A lone glutamate sat among the otherwise uncharged, mostly aromatic strand residues of the target site, with loops around them. The target was an alkaline proteinase inhibitor/outer membrane lipoprotein Omp19 domain-containing protein from Rhodobacterales, possibly a single domain of it, and the binder was a 119-residue nanobody. All structures and binding outcomes here were computed, not measured.

Target sequence: MRALLLLLTLATPVRAQDAITADEFQAHVEGRTLTYGAPGQPPYGIEHYFPNRRVIWAFLGSDDCLEGTWHAKGPPESPAICFDYEDDLGPQCWRFFRDGDGLRAEFLGEGGGLTLYELKDEENGLVCGGVGV

Starting nanobody: QVQLQESGGGLVQAGGSLRLSCAASGYTSSIVSMGWYRQAPGKEREFVAAIAKNGMTWYADSVKGRFTISRDNAKNTVYLQMNSLKPEDTAVYYCAAMVPRARFEIYYWGQGTQVTVSS

Each step made one mutation in the baseline, the best design up to that point, and was compared with it. Residues are numbered sequentially along each chain, not by an antibody scheme.

The first step was R101→I in the binder's CDR3. The starting design could not be placed reliably on the target, so the arginine's partners were unknown. Predicted binding after the mutation remained comparable, and R101 stayed. The variant's placement was also uncertain, leaving no contacts to interpret.

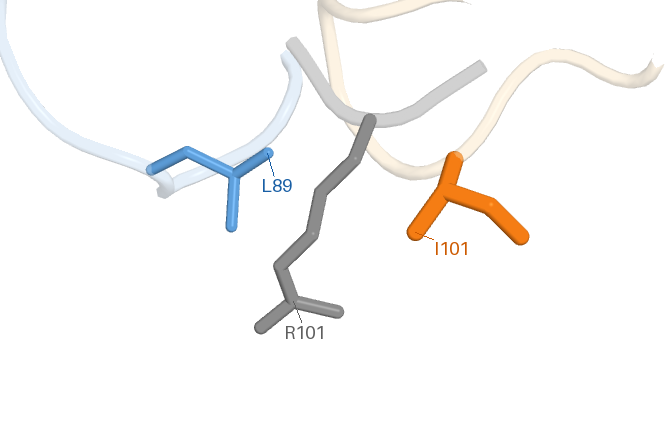
R101→I beside target L89, with the old side chain in gray, the new one in orange and the target in blue. Each close-up shows one of several predicted models, with close polar atoms joined by dashes; the discussion ignores those that don't recur across predictions.

N54→D put a negative charge in CDR2, at an asparagine whose contacts were likewise undefined. The variant showed reduced predicted binding and was dropped. With no dependable model of either complex, the cause remained open.

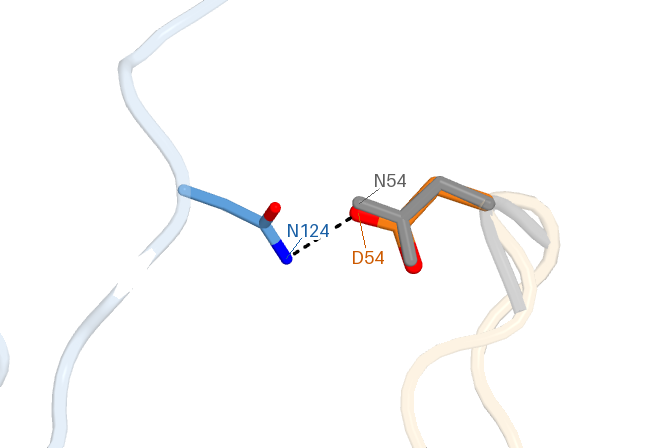
N54→D near target N124, with the old binder laid onto the new pose.

R103→F exchanged a CDR3 arginine, still without assigned partners, for an aromatic ring. The variant's predicted affinity decreased, so R103 was retained. Its position on the target was unresolved, and the result only suggested that arginine offered something phenylalanine could not.

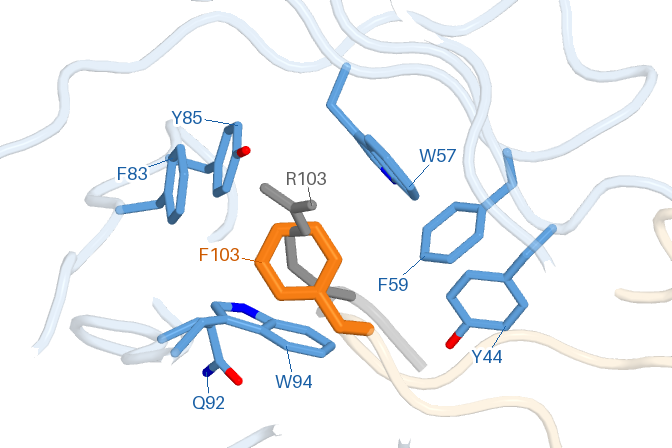
R103→F among target Y44, W57, F59, F83, Y85, Q92 and W94.

A102→Y enlarged the neighboring alanine, which also had no known contacts. Computed binding after this mutation stayed about level, and the baseline did not change. The nanobody still had no well-defined way of sitting on the target.

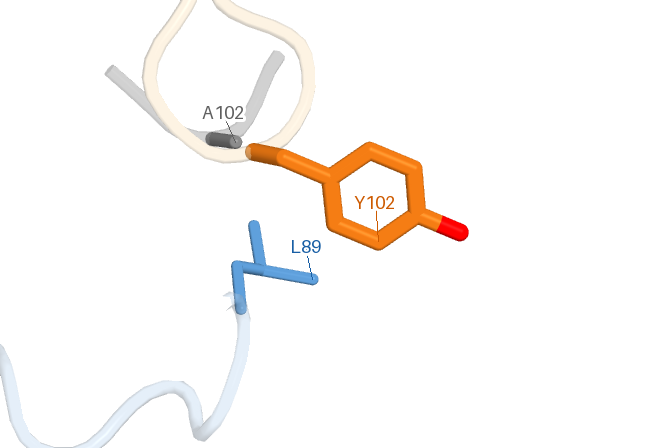
A102→Y near target L89, with the old binder superimposed on the new pose.

A102→G removed the methyl group of the same alanine. The variant showed improved predicted binding and became the baseline. The complex could now be modelled with confidence, although G102 itself only grazed target F59 and L89. Since a bulky tyrosine had made little difference, the benefit probably had less to do with size than with glycine's backbone freedom, which may have let CDR3 bend to fit the site.

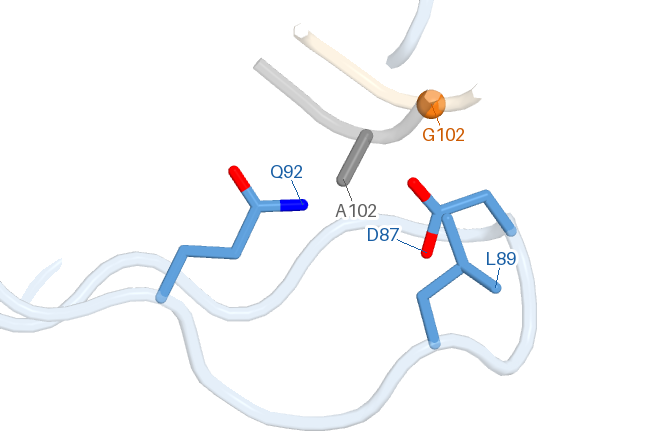
A102→G with target D87, L89 and Q92.

M98→A shortened a CDR3 methionine that rested against target F59. The variant's expected affinity decreased, and M98 was kept. With alanine there, the nanobody's placement became uncertain again. The methionine may have helped to support the loop, through its contact with F59 or through packing within the binder.

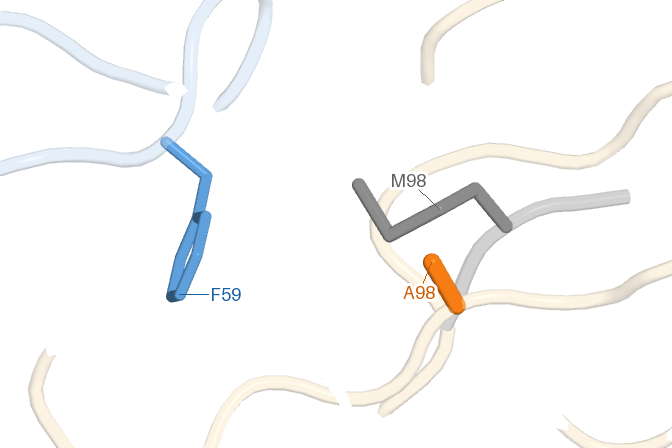
M98→A beside target F59.

W58→Y altered a CDR2 tryptophan that lay against target P42, P43 and L60. Modelled binding after the mutation remained comparable, so the baseline kept W58. Tyrosine covered the same residues, which suggested that a smaller ring was enough for this nonpolar loop surface.

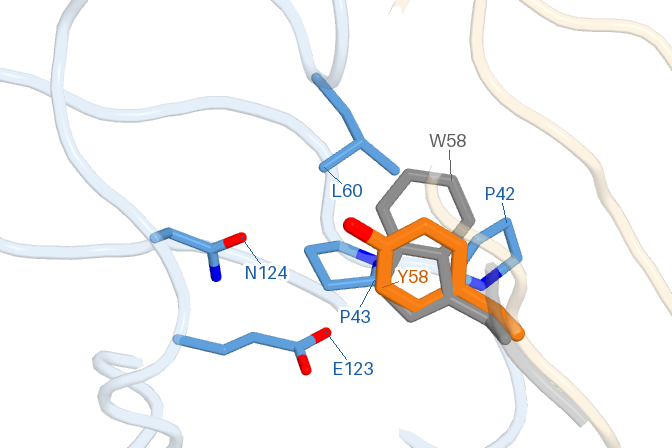
W58→Y with target P42, P43, L60, E123 and N124.

F104→E replaced a CDR3 phenylalanine that packed against target F107 and L114 and made a backbone hydrogen bond to target Y44. The variant showed reduced binding in the prediction and was set aside. Glutamate kept the backbone bond but lost the packing, while binder V32 gained a contact with target G61. A carboxylate was probably a poor match for such hydrophobic neighbors, which offer little in return for the water it must shed.

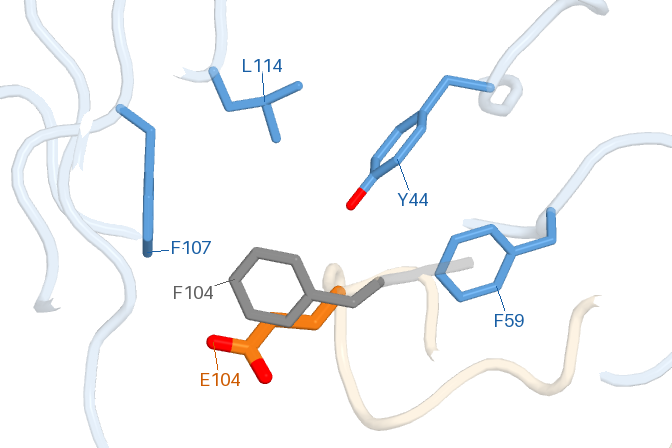
F104→E with target Y44, F59, F107 and L114.

M56→R introduced a charge at a CDR2 methionine that leaned on target L60. The variant's computed affinity fell, and M56 stayed. Arginine formed a hydrogen bond to target N124 in place of the L60 contact, and binder V32 came away from target S62. The new polar bond apparently did not make up for the lost packing.

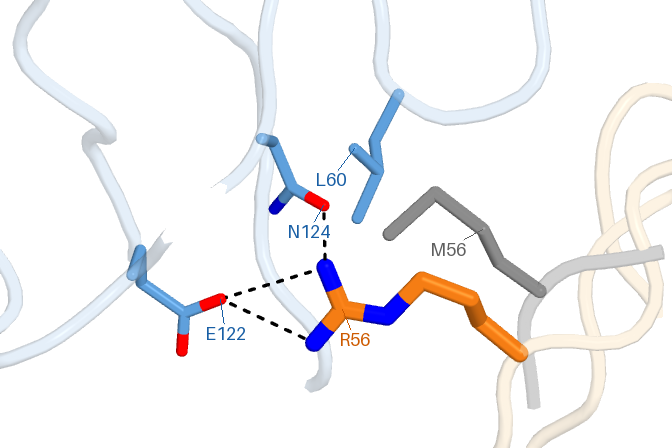
M56→R with target L60, E122 and N124.

K53→M removed the charge of a CDR2 lysine that only brushed target G61. Predicted binding afterwards was much the same, and the mutation was not carried forward. Methionine made equally little contact with G61, so this side chain seemed peripheral to the interface.

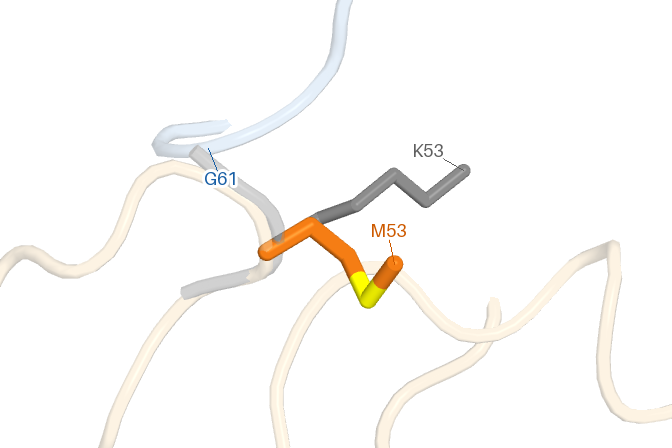
K53→M beside target G61.

F104→T put a small, branched residue in place of the phenylalanine, with its packing on target F107 and L114 and its backbone bond to Y44. The variant showed essentially unchanged predicted binding, leaving F104 in the baseline. Threonine lost the Y44 bond but reached target W94 as well as F107 and L114. Elsewhere, binder K53 gained a salt bridge to target D64, and binder R101 and R103 settled against target L89 and F83, respectively. Binder V32, M98 and R103 lost their respective packing on target S62, F59 and Q92. The gains and losses may have roughly cancelled.

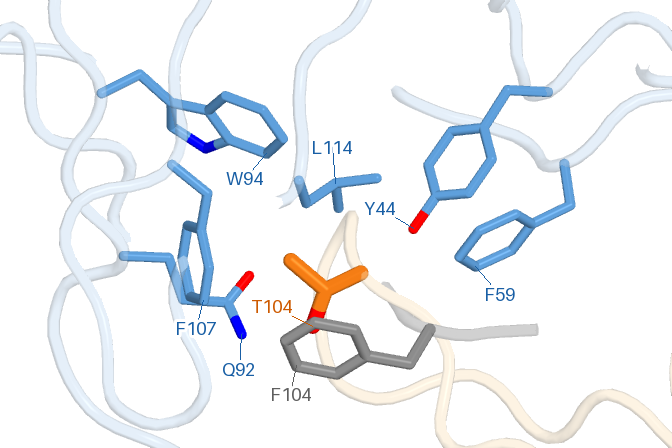
F104→T with target Y44, F59, Q92, W94, F107 and L114.

F104→I replaced the same phenylalanine, against target F107 and L114, with a branched hydrocarbon. The variant's predicted affinity increased, and I104 joined G102 in the baseline. Like threonine, isoleucine touched target W94, F107 and L114 and gave up the backbone bond to Y44. Binder R101 gained packing on target L89 and a backbone hydrogen bond to Q92, and binder G102 gained a backbone bond to target D87. In exchange, binder M98 left target F59, and binder R103 lost its backbone bond to target Y44 and its packing on Q92. Isoleucine likely combined a branched shape that fitted this patch with more nonpolar surface than threonine could supply.

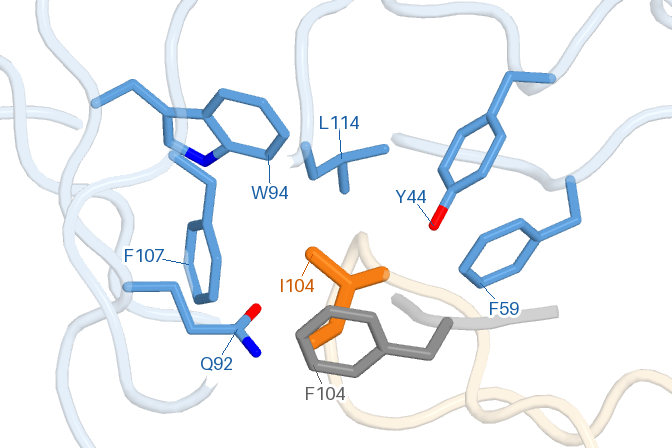
F104→I with target Y44, F59, Q92, W94, F107 and L114.

E105→L changed a CDR3 glutamate that lay against target Y44 and F59 and made a backbone hydrogen bond to Y44. Computed binding after the mutation improved, and L105 was carried forward. Leucine had the same partners, so the contacts alone did not explain the gain. A plausible reason was that a nonpolar side chain suited these aromatic rings and avoided the cost of partly burying a charge.

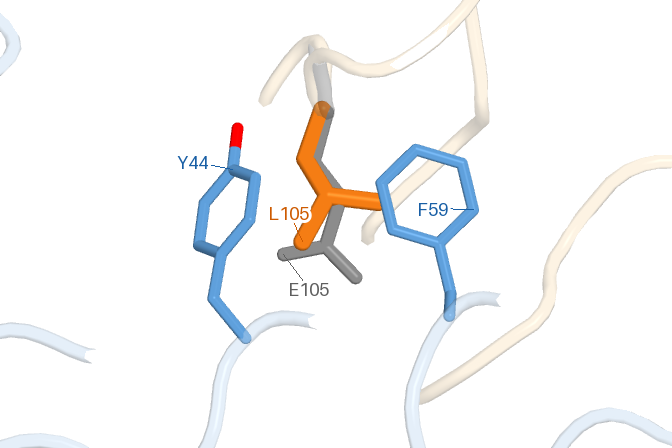
E105→L with target Y44 and F59.

I104→W placed the largest aromatic side chain where isoleucine met target W94, F107 and L114. The variant showed greatly reduced predicted binding and was discarded. Tryptophan held on to F107 alone, and the backbone bonds from binder R101 to target Q92 and from binder G102 to target D87 disappeared. The indole was probably too bulky for the space and displaced the adjoining stretch of loop.

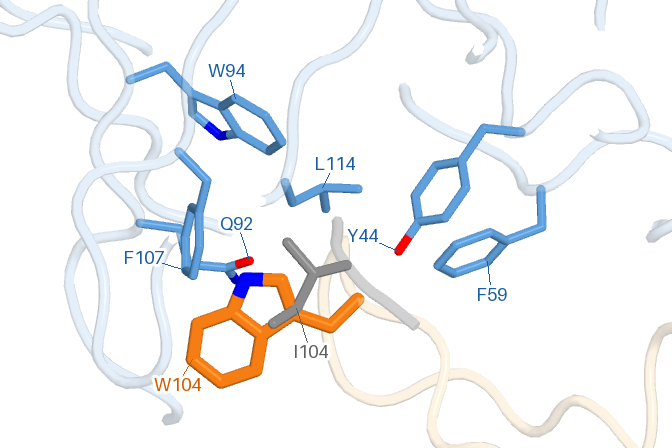
I104→W with target Y44, F59, Q92, W94, F107 and L114.

R103→L replaced an arginine that formed a salt bridge with target E47, the glutamate among the aromatics. That arginine also packed against target W57, F83, Y85 and W94, hydrogen-bonded to Y85 and made a backbone bond to Q92. The variant's modelled affinity decreased, so R103 remained. Leucine touched W57, Y85, Q92 and W94 and had backbone bonds to Y44 and Q92, but it lost the salt bridge, the Y85 hydrogen bond and the F83 contact. The backbone bonds of binder R101 and G102 went too, as did the contact of binder I104 with target L114. Hydrophobic packing alone seemed unable to replace a long side chain with a charged tip.

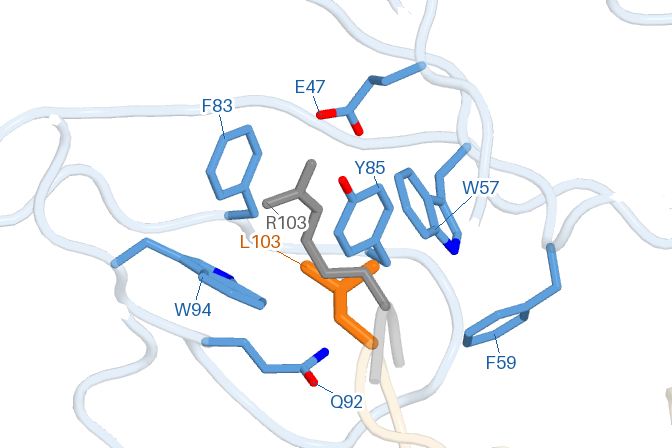
R103→L among target E47, W57, F59, F83, Y85, Q92 and W94.

I104→Y swapped the isoleucine on target W94, F107 and L114 for a phenol ring. Predicted binding after this mutation deteriorated sharply, and I104 was kept. Tyrosine lay against target Y44, Q92 and F107, without the W94 and L114 contacts. Phenylalanine and tryptophan had also missed W94, which suggested that rigid rings could not settle where the branched side chains did.

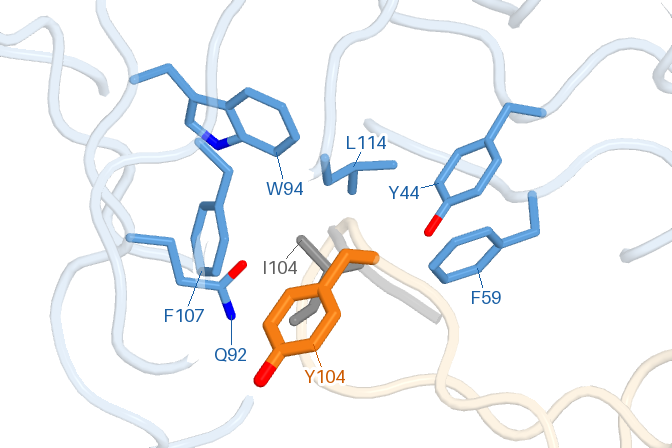
I104→Y with target Y44, F59, Q92, W94, F107 and L114.

W58→F trimmed the CDR2 tryptophan covering target P42, P43 and L60 to a plain phenyl ring. The variant showed about the same computed binding, and the baseline stood. Phenylalanine preserved those contacts, as tyrosine had. Prolines pack readily on aromatic faces, and the choice of ring appeared to matter little here.

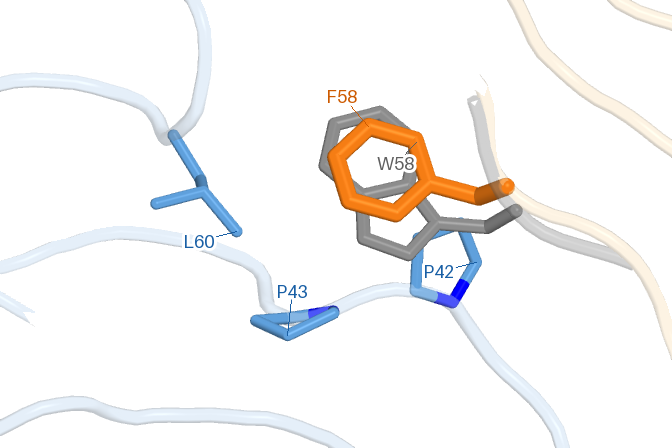
W58→F with target P42, P43 and L60.

R103→Y substituted tyrosine for the arginine that paired with target E47 amid W57, F83, Y85 and W94. The variant's predicted affinity dropped steeply, and the mutation was not kept. Tyrosine packed against target W57, Y85 and Q92, hydrogen-bonded to Y85 and made a backbone bond to Y44. It lost E47, F83, W94 and the backbone bond to Q92. As with leucine, binder R101 and G102 lost their backbone bonds and binder I104 lost target L114. Keeping a hydrogen bond to Y85 was evidently not enough, and a stiff ring may have added a poor fit to the cost of the missing charge.

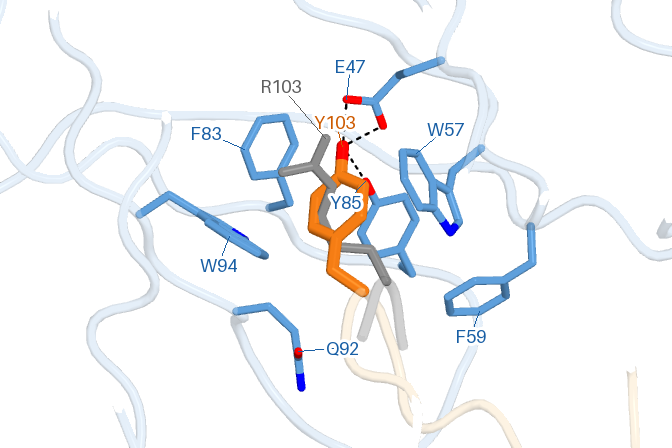
R103→Y among target E47, W57, F59, F83, Y85, Q92 and W94.

The best design in the series carried A102→G, F104→I and E105→L. It ranked far above the start in predicted binding, and its interface was modelled with confidence.

Final nanobody: QVQLQESGGGLVQAGGSLRLSCAASGYTSSIVSMGWYRQAPGKEREFVAAIAKNGMTWYADSVKGRFTISRDNAKNTVYLQMNSLKPEDTAVYYCAAMVPRGRILIYYWGQGTQVTVSS

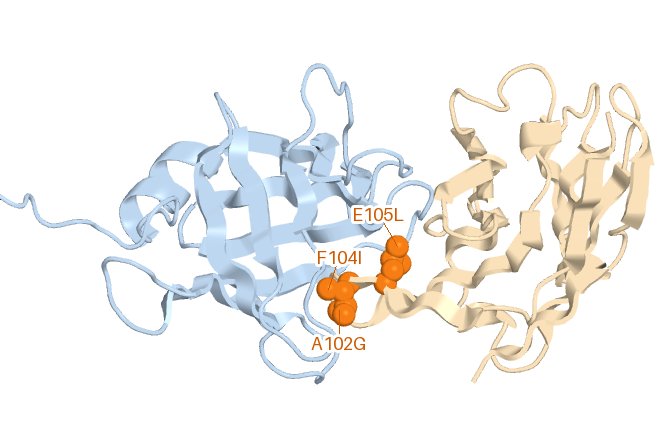
The whole final complex, with the target in pale blue, the binder in pale orange and the side chains that differ from the start as orange spheres.

The predictions favored a binder whose CDR3 carried the core of the interface, with arginine at position 103 reaching across target W57, F83, Y85 and W94 to pair with E47. They preferred glycine at 102, probably for its flexibility. At 104 they favored a compact, branched, nonpolar side chain against target W94, F107 and L114, and at 105 leucine over glutamate against target Y44 and F59. Binder P100 and R101 added packing on target F59 and L89, while backbone hydrogen bonds tied the loop to target Y44, D87 and Q92.

Around that core, the predictions accepted tryptophan, tyrosine or phenylalanine at binder position 58, over target P42, P43 and L60, and preferred methionine to arginine at 56, also on L60. Binder A52 and N54 met target G61, the latter with a hydrogen bond between backbones, while position 53 tolerated losing its charge. In the framework, Y37 bonded to target Q41 and F47 rested on target P42, though neither was varied. The changes to avoid, by these predictions, were leucine or an aromatic ring at 103, tryptophan, tyrosine or glutamate at 104, aspartate at 54, arginine at 56 and alanine at 98.